Designing a nanobody against a GCN5 N-acetyltransferase

The target is a GCN5 N-acetyltransferase from Aliidongia, or possibly one domain of that protein. The site lies where a strand near its N-terminus runs beside a helix, and it offers exposed backbone, nonpolar side chains and several charged groups. The binder is a 125-residue nanobody (VHH) that meets this site mainly through its CDR2 and CDR3 loops. All structures and effects on binding described here are inferred by computation, and none is an experimental observation.

Target sequence: MAGPVRLVAVAPDDARATAPCLPVLRVLRPHLGADEAVLAQLARQAAEGYRLLAAVDSEDKVLALAGWRFQENTVYGRFLYVDDLVTLPDRRGEGLGECLIEALAAQARAAGCRRLALDSGVTNSAAHRFYFRQRLTVGAFRFSLPLD

Starting nanobody: DVQLVESGGGLVNPGGSLRLSCAASGRTLSRYPTGWFRQAPGKEREFVVAINRRFIYTDAVSLEGRFTISRDNAKNTVYLQINSLRPEDTAVYYCASLASERQKFGILPSEYAYWGQGTLVTVSS

Co-folded model of the target and the binder:
């Protein structure tokens, strides 16, 4: 039987290391274009502090992915923000998302953060049920204005 | 009484490999997260890798995948395989176990309740 799932930090500006993450990221972000452009975008995000944590099997296949960064504002002080959290559909229900959130919480505590935060679309009730099971609570509405 | 005993340290050449062992008594390691830490001379104790019931967590970017943790439940023992050893890996390596099954991972030494006495790894320069 295969060994335990490994949580592995992936450098978003290393295209070779990041390429295996793209199929999983596209589950959450199906609008993303060609791989080359996505890899270039992730490298730009890395320059702004974006980081990747991947859950991989014994064959190094990426099963779930978290994109995250540290932020600081006057509301929370220093905190960890989760930009992306996604699990392959056929691997949901196996605790992969829970494990990723718990690992990120450990990172946040080690960095002195008092909060881990994320946003979820208002119609995504399955994600909301998952986040409540992880003991997250709703703290604010996100408002946005399209700029043409 | 919970006791953790590390073994397997020693003097190795650069590029070599070592396997460290952490045998436990008074606690079943498959139920409590177990981690490896190291402390080089003059430095703070540093997180290396942890294993819990189902998952392994490591800072693979800084360790370049050279450190592999495993567990033998029948022997109640956790192992650390260290490959491609470098002089900067010279340190005392510690095994530690979290206080609670509820916390799945810990990076900070202060989160760990039980510690072994450590085993010295020296990589010749």
């Amino acid at each position: 039987m295969a060994g335990p799932v490994r949580l592995v930090a992936v450098a978003p500006d290393d295209a070779r290391a990041t390429a295996p993450c793209l199929p999983v990221l596209r589950v959450l972000r199906p609008h993303l274009g060609a791989d080359e452009a996505v890899l270039a975008q992730l490298a730009r995000q890395a320059a702004e502090g974006y980081r990747l944590l991947a859950a991989v099997d014994s064959e190094d296949k990426v099963l779930a992915l978290a994109g995250w960064r540290f932020q600081e504002n006057t509301v929370y002080g220093r905190f960890l923000y989760v930009d992306d959290l996604v699990t392959l559909p056929d691997r949901r229900g196996e605790g992969l998302g829970e494990c990723l959130i718990e690992a990120l919480a450990a990172q946040a505590r080690a960095a002195g953060c008092r909060r881990l935060a994320l946003d979820s679309g208002v119609t995504n009730s399955a994600a909301h049920r998952f986040y409540f099971r992880q003991r997250l609570t709703v703290g604010a509405f996100r408002f946005s204005l399209p700029l043409d | 009484d919970v006791q953790l005993v590390e073994s397997g340290g020693g003097l190795v050449n650069p590029g070599g490999s070592l396997r460290l062992s952490c045998a436990a008594s008074g606690r079943t390691l498959s139920r409590y997260p177990t981690g490896w830490f190291r402390q080089a001379p003059g430095k703070e104790r540093e997180f290396v890798v942890a294993i819990n019931r189902r998952f392994i967590y490591t800072d693979a970017v800084s360790l370049e995948g050279r450190f592999t943790i495993s567990r033998d439940n029948a022997k109640n023992t956790v192992y650390l395989q260290i490959n491609s050893l470098r002089p900067e890996d010279t340190a005392v390596y510690y095994c530690a176990s979290l206080a609670s099954e509820r916390q799945k991972f810990g990076i900070l030494p202060s989160e760990y309740a039980y510690w072994g006495q450590g085993t010295l790894v020296t990589v010749s320069s």

Residues are numbered sequentially along each chain, without an antibody numbering scheme. Every mutation is in the binder. Each round modifies the parent sequence, meaning the best design so far, and is judged against it.

Round 1. Q: Binder Phe105, in CDR3, rests on target Leu7, Cys99, Glu102 and Ala103, and its backbone hydrogen-bonds to target Arg109. What does Phe105Ala do?

A: It is predicted to be severely damaging, and the parent sequence stays. The model cannot place the variant on the target with confidence. A methyl group probably leaves empty the nonpolar space that the ring fills between strand and helix.

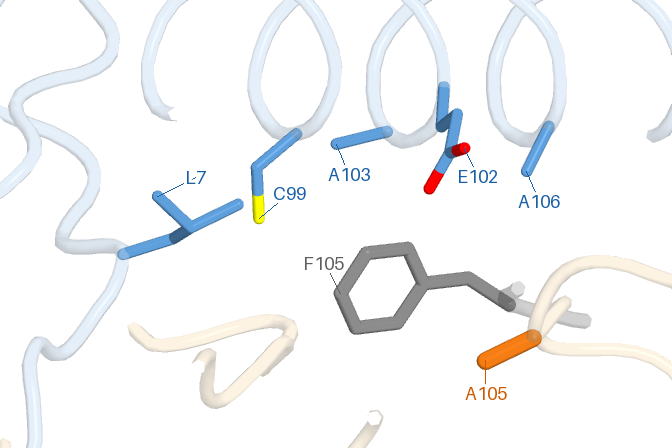
Phe105Ala beside target Leu7, Cys99, Glu102, Ala103 and Ala106, with the old side chain gray, the new one orange and target residues blue. These views use one predicted model apiece and draw its polar contacts as dashes; the text follows the consensus of the predictions, so the two can differ.

Round 2. Q: How does Phe105Trp fare, putting a larger ring against the same target residues?

A: It ranks higher and becomes the parent sequence. Tryptophan keeps the same packing partners and the backbone hydrogen bond to target Arg109. Since the partners are unchanged, the likely benefit is that the indole covers them more fully.

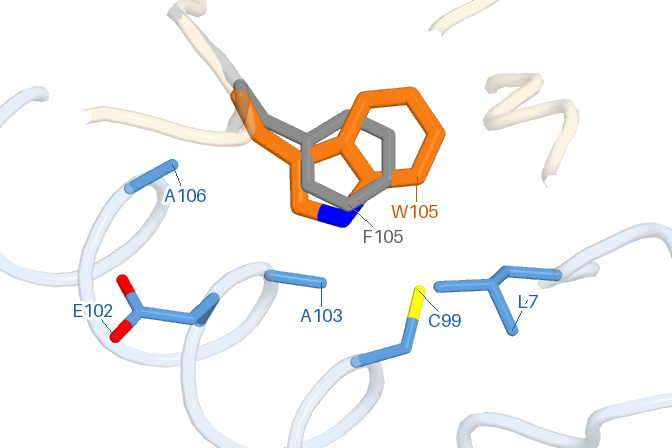
Phe105Trp with target Leu7, Cys99, Glu102, Ala103 and Ala106.

Round 3. Q: In CDR2, binder Tyr57 lies against target Leu7, Leu53 and Ala103 and hydrogen-bonds to target Gln107. What follows from Tyr57Thr?

A: The variant is far less likely to bind, by the model, and is dropped. No reliable pose emerges. Threonine retains a hydroxyl, but it is probably too short to cover the nonpolar patch beneath the ring.

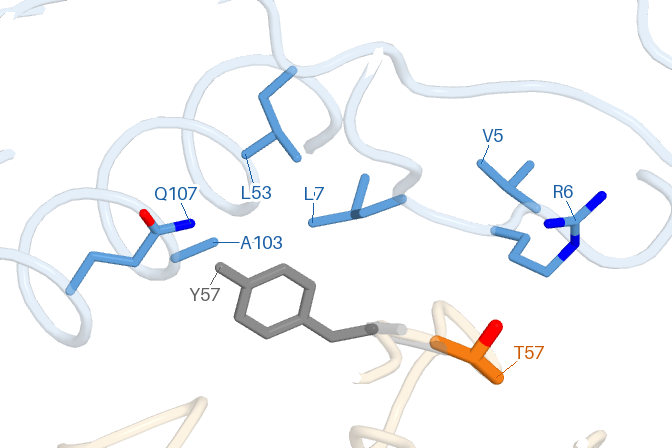
Tyr57Thr with target Val5, Arg6, Leu7, Leu53, Ala103 and Gln107.

Round 4. Q: Binder Asn52, in CDR2, has no consistent contact with the target. What is the effect of Asn52Arg?

A: It outperforms the parent sequence in silico and is carried forward. Arg52 only grazes target Cys99. Nearby, binder Arg54 gains packing against target Ala2 and a hydrogen bond to the backbone of target Gly3, while binder Ile56 loses touch with target Pro4. The benefit may be indirect, arising from how the loop settles against the target's N-terminus.

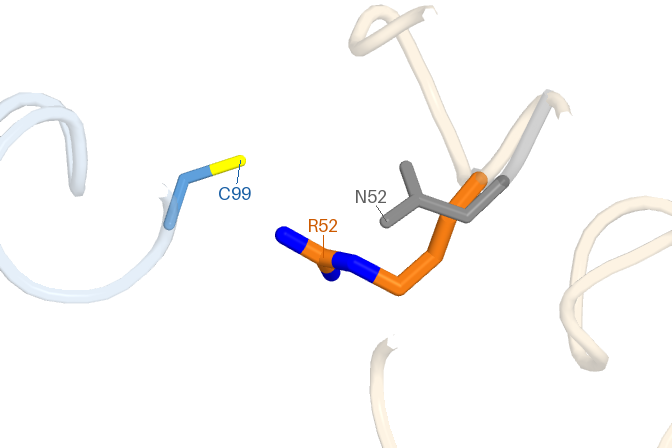
Asn52Arg with target Cys99.

Round 5. Q: Binder Tyr57 now contacts target Leu7 and Ala103 and still hydrogen-bonds to target Gln107. What happens with Tyr57Glu?

A: The variant is expected to be a much weaker binder and is discarded. Glu57 touches only target Ala103, which binder Trp105 no longer reaches. A carboxylate is costly to strip of water, and it is probably a poor substitute for a ring on this greasy surface.

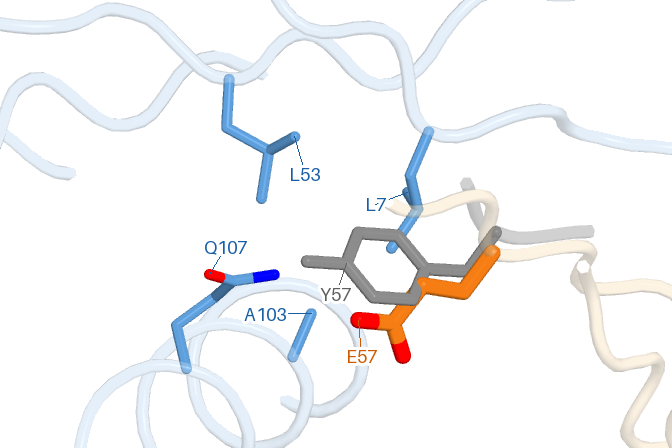
Tyr57Glu with target Leu7, Leu53, Ala103 and Gln107.

Round 6. Q: Binder Asp59, in CDR2, also hydrogen-bonds to target Gln107. How does Asp59Ser compare?

A: It is predicted to be tolerated, with no clear gain, so Asp59 stays. Serine makes no lasting target contact, while binder Glu64 comes to rest against target Val8. The aspartate's hydrogen bond appears to be worth little, unless the new contact offsets its loss.

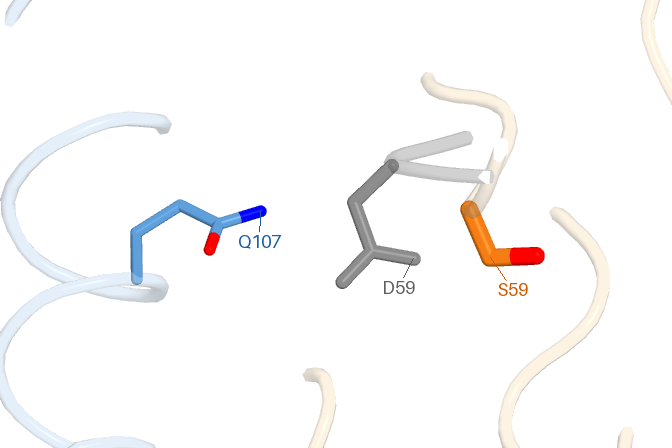
Asp59Ser with target Gln107.

Round 7. Q: Binder Gly106, in CDR3, has no regular partner on the target. What does Gly106Thr do?

A: It ranks far lower, and glycine is retained. Threonine just brushes target Ala106, but its binder neighbors lose contacts: Lys104 its salt bridge with target Glu98, Trp105 its packing on target Glu102, and Ile107 its packing on target Gln107. Glycine may permit a backbone shape or a close approach that a branched side chain prevents.

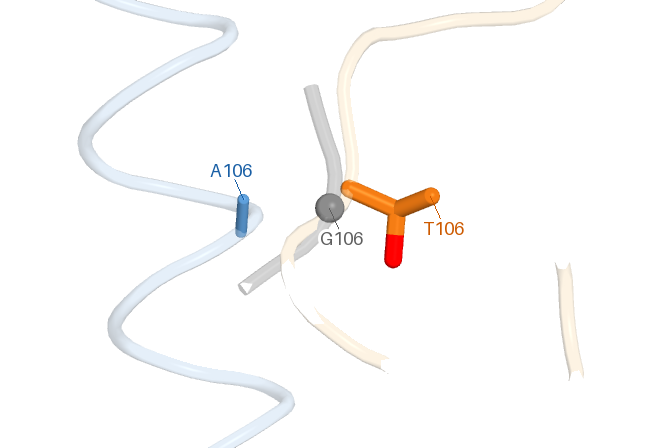
Gly106Thr with target Ala106.

Round 8. Q: Binder Lys104, in CDR3, forms a salt bridge with target Glu98 and leans on target Glu102. What comes of Lys104Arg?

A: The two designs rank about equally, so the parent sequence is unchanged. Arginine keeps the contact with Glu102 but lacks the salt bridge. That particular ion pair seems dispensable, perhaps because water competes for both charges.

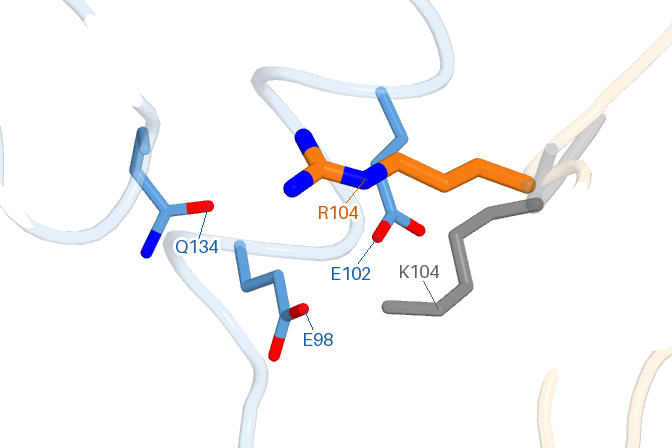
Lys104Arg with target Glu98, Glu102 and Gln134.

Round 9. Q: Binder Ile107, in CDR3, sits on the target helix at Ala106, Gln107 and Ala110. How does Ile107Tyr fare?

A: It underperforms in silico and is not kept. Tyrosine retains those partners and adds a hydrogen bond to target Gln107, but the surroundings rearrange. Binder Tyr57 gives up its own bond to Gln107 for one to target Glu102 and picks up target Cys99. Binder Trp105 trades Cys99 for target Ala106, and binder Phe55 loses target Leu96. The bulky ring probably nudges its neighbors out of a better fit.

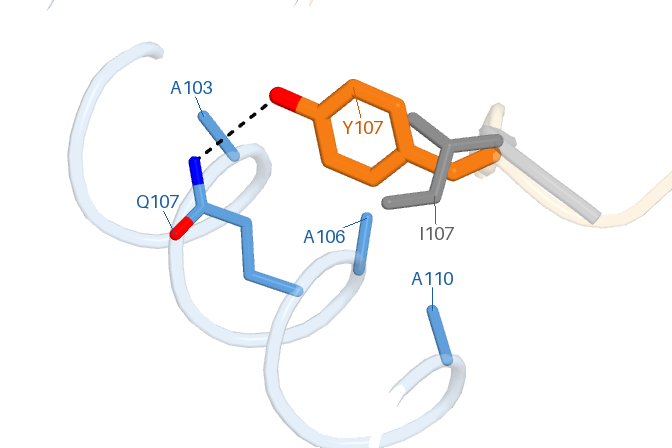
Ile107Tyr with target Ala103, Ala106, Gln107 and Ala110.

Round 10. Q: Binder Tyr57 covers target Leu7 and Ala103, both it and binder Asp59 hydrogen-bond to target Gln107, and binder Glu111, in CDR3, forms a salt bridge with target Arg109. What is the result of Tyr57Ile/Asp59Asn/Glu111Gln?

A: The combination is predicted to be highly damaging and is set aside. It yields no trustworthy complex. Losing the ring at 57 is a plausible cause given rounds 3 and 5, but two negative charges also disappear, and the effects cannot be separated.

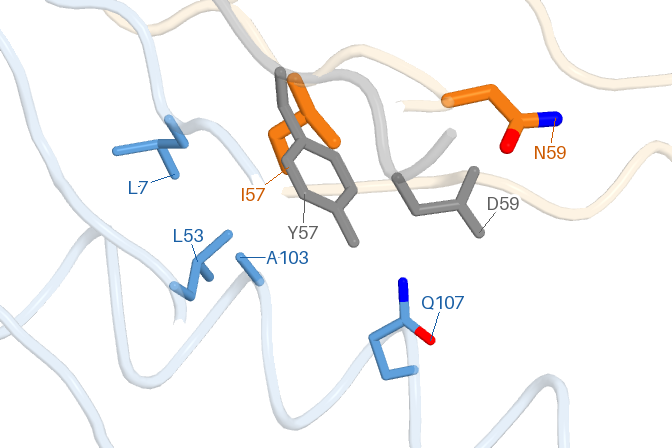
Tyr57Ile and Asp59Asn, with the variant laid onto the earlier design's pose, beside target Leu7, Leu53, Ala103 and Gln107.

Round 11. Q: Binder Ile56, in CDR2, makes backbone hydrogen bonds with the backbone of target Val5 and Leu7 and packs against target Arg6. In CDR3, binder Leu108 touches target Ala110, and binder Glu111 pairs with target Arg109. What does Ile56Trp/Leu108Ala/Glu111Lys do?

A: By the model, this variant is much less likely to bind, so the parent sequence stands. Its position on the target is unresolved. Added bulk at the strand, reduced packing on the helix and a positive charge facing Arg109 could each contribute.

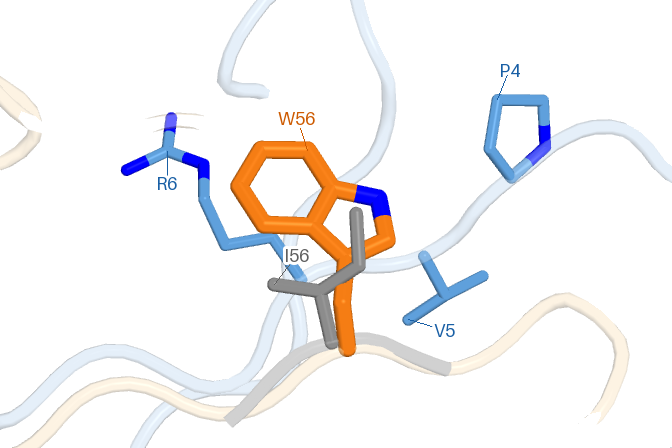
Ile56Trp with target Pro4, Val5 and Arg6.

Round 12. Q: Binder Thr58, in CDR2, lightly touches target Leu7. Binder Lys104 meets target Glu98 and Glu102, and binder Ile107 rests on target Ala106, Gln107 and Ala110. How does Thr58Tyr/Lys104His/Ile107Leu compare?

A: It is expected to be a stronger binder, and all three mutations enter the parent sequence. Tyr58 lies against target Arg6 and forms a backbone-to-backbone hydrogen bond with target Leu7. His104 hydrogen-bonds to target Glu98 and packs against both glutamates, while Leu107 keeps isoleucine's partners. Longer strand pairing or a closer fit on the helix could explain the gain, but no single mutation can be credited.

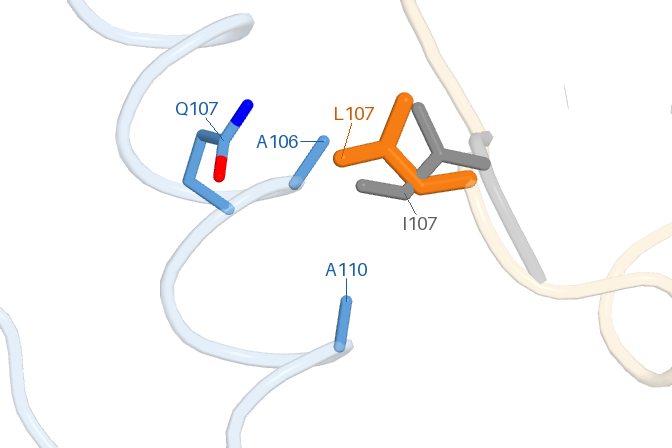
Ile107Leu with target Ala106, Gln107 and Ala110.

Round 13. Q: Binder Tyr57 still packs against target Leu7 and Ala103 and hydrogen-bonds to target Gln107. What happens when Tyr57Phe removes its hydroxyl?

A: The change is predicted to be tolerated but offers no advantage, and tyrosine remains. Phenylalanine contacts Leu7, Ala103 and Gln107 without the hydrogen bond. Together with the threonine and glutamate results, this suggests that the aromatic ring does most of the work.

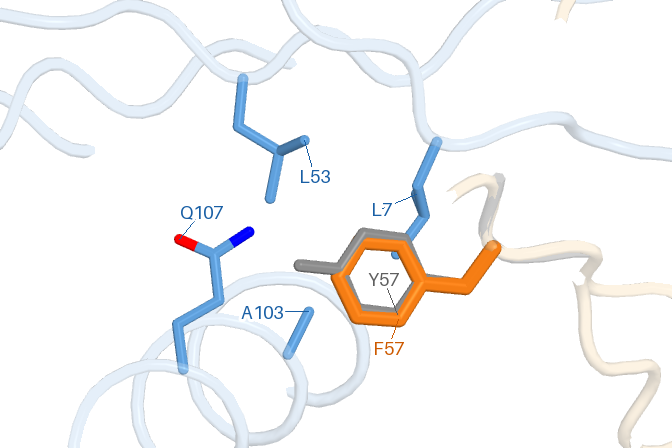
Tyr57Phe with target Leu7, Leu53, Ala103 and Gln107.

Round 14. Q: Binder Ile56 pairs its backbone with target Val5 and Leu7 and leans on target Arg6. What does Ile56Trp do alone?

A: It ranks lower and is not adopted. Tryptophan preserves those contacts and adds target Pro4, but binder Tyr58 loses its backbone bond to target Leu7. The large ring may distort the strand pairing. The decline is milder than in round 11, so the other mutations there probably added harm, although the parent sequence has since changed.

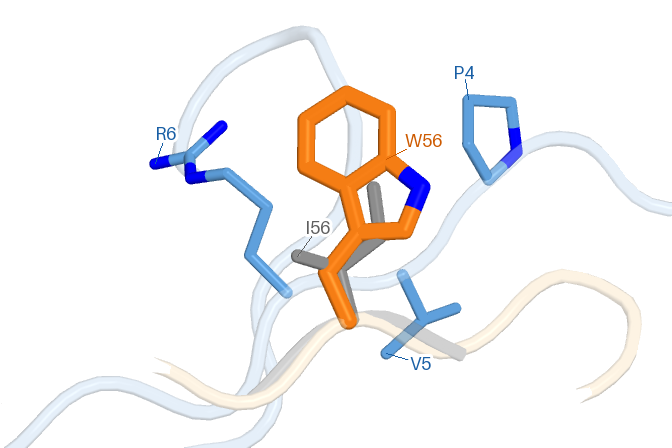
Ile56Trp with target Pro4, Val5 and Arg6.

Round 15. Q: Binder Trp105 packs against target Leu7, Cys99, Glu102 and Ala103, and hydrogen-bonds to the Cys99 backbone and, through its own backbone, to target Arg109. Binder Leu107 covers target Ala106, Gln107 and Ala110, which binder Leu108 also touches. What is the effect of Trp105Phe/Leu107Trp/Leu108Gly?

A: The variant underperforms badly in silico and is dropped. No convincing binding mode is found. Phenylalanine at 105 undoes an earlier gain, yet the starting design docks with it. Crowding at 107 or the missing side chain at 108 therefore probably contributes.

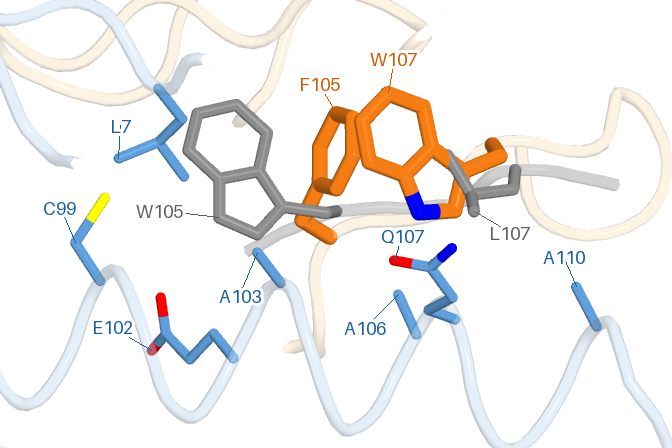
Trp105Phe and Leu107Trp with target Leu7, Cys99, Glu102, Ala103, Ala106, Gln107 and Ala110.

Round 16. Q: Binder Phe55, in CDR2, nestles against target Val5, Leu96 and Cys99. Binder Tyr58 contacts target Arg6 and the Leu7 backbone, and binder Gly106 now skims target Ala106. What follows from Phe55Tyr/Tyr58Trp/Gly106Asn?

A: It ranks far lower, leaving the parent sequence in place. The nanobody shifts on the target. Tyr55 moves to target Pro4 and bonds with the Val5 backbone, Trp58 lands on target Leu7, Ala103, Ala106 and Gln107, and Asn106 still only skims Ala106. Binder Ile56 gains packing on target Leu7 and Leu96, and binder Arg53 forms a salt bridge with target Glu98, but binder Arg54 loses its bonds to the backbone of target Gly3 and Val5. CDR2 seems to slip out of register, and any of the mutations could be responsible.

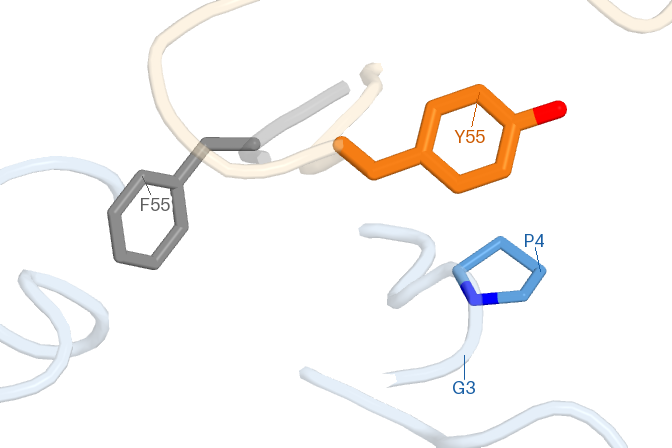
Phe55Tyr, with the old binder laid onto the new pose, beside target Gly3 and Pro4.

Round 17. Q: Binder Tyr57 engages target Leu7, Ala103 and Gln107, binder Tyr58 engages target Arg6 and the Leu7 backbone, and binder Leu108 rests on target Ala110. How does Tyr57Asn/Tyr58Phe/Leu108Lys fare?

A: It is expected to be a far weaker binder and is not carried forward. Asn57 retains only Leu7, Phe58 makes just marginal contact with Leu7, and Lys108 still reaches Ala110. Binder Trp105 loses its bond to the target Cys99 backbone. New framework contacts, from binder Val61 to target Ala9 and a salt bridge from binder Glu64 to target Arg6, do not compensate. The missing ring at 57 is again a likely factor, though it is not isolated here.

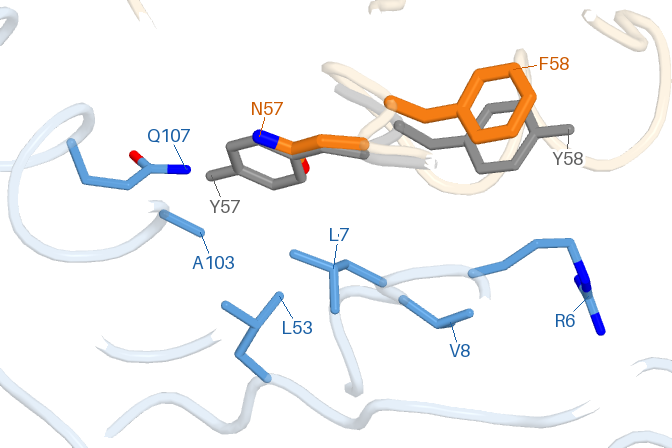
Tyr57Asn and Tyr58Phe with target Arg6, Leu7, Val8, Leu53, Ala103 and Gln107.

Round 18. Q: Binder Tyr58 lies along target Arg6 and shares a backbone hydrogen bond with target Leu7. What does Tyr58Ile do?

A: It performs about as well as the parent sequence in silico, and Tyr58 is kept. Isoleucine loses both interactions and only brushes Leu7. The contacts do not explain the tie, which cautions against attributing the gain in round 12, or the decline in round 14, to that backbone bond alone.

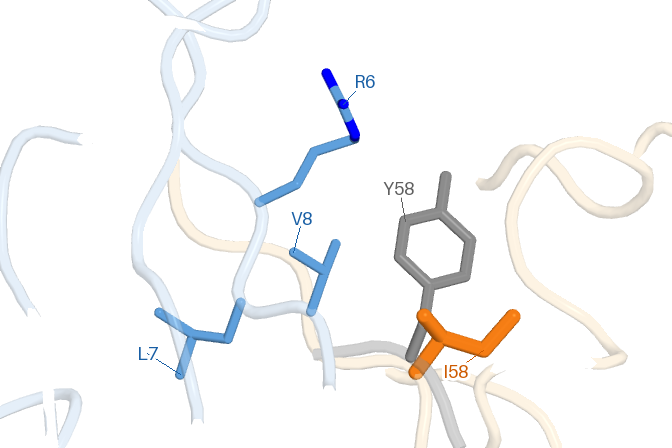
Tyr58Ile with target Arg6, Leu7 and Val8.

The best design overall comes from round 12 and carries Asn52Arg/Thr58Tyr/Lys104His/Phe105Trp/Ile107Leu. It ranks far higher than the starting nanobody, and its interface is predicted with confidence.

Final sequence: DVQLVESGGGLVNPGGSLRLSCAASGRTLSRYPTGWFRQAPGKEREFVVAIRRRFIYYDAVSLEGRFTISRDNAKNTVYLQINSLRPEDTAVYYCASLASERQHWGLLPSEYAYWGQGTLVTVSS

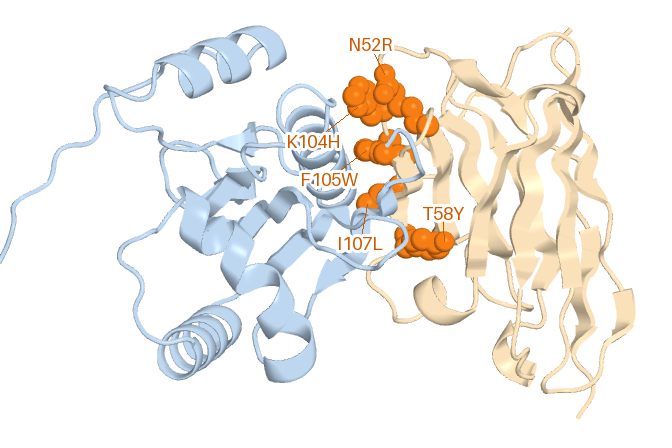
The whole final complex, with the target pale blue, the binder pale orange and side chains that differ from the start as orange spheres.

For this target, the predictions favor aromatic residues at binder positions 105 and 57, covering the nonpolar surface around target Leu7 and Ala103. Tryptophan does best of those tried at 105, and tyrosine or phenylalanine serves at 57. Binder Phe55 extends this cover to target Val5, Leu96 and Cys99, while Arg54 and Ile56 pair with the backbone of the target's N-terminal strand. Arginine is preferred to asparagine at 52, probably indirectly.

Along the helix, the predictions favor glycine at binder 106 and leucine or isoleucine at 107. The best design also keeps Leu108 against target Ala110 and Glu111 opposite target Arg109, although these positions, like 55, are only ever changed in combination. Positions 58, 59 and 104 allow some variation. The changes to avoid, by the model, are a small residue at 105, a short polar or acidic one at 57, a branched side chain at 106, and bulky rings at 56 or 107.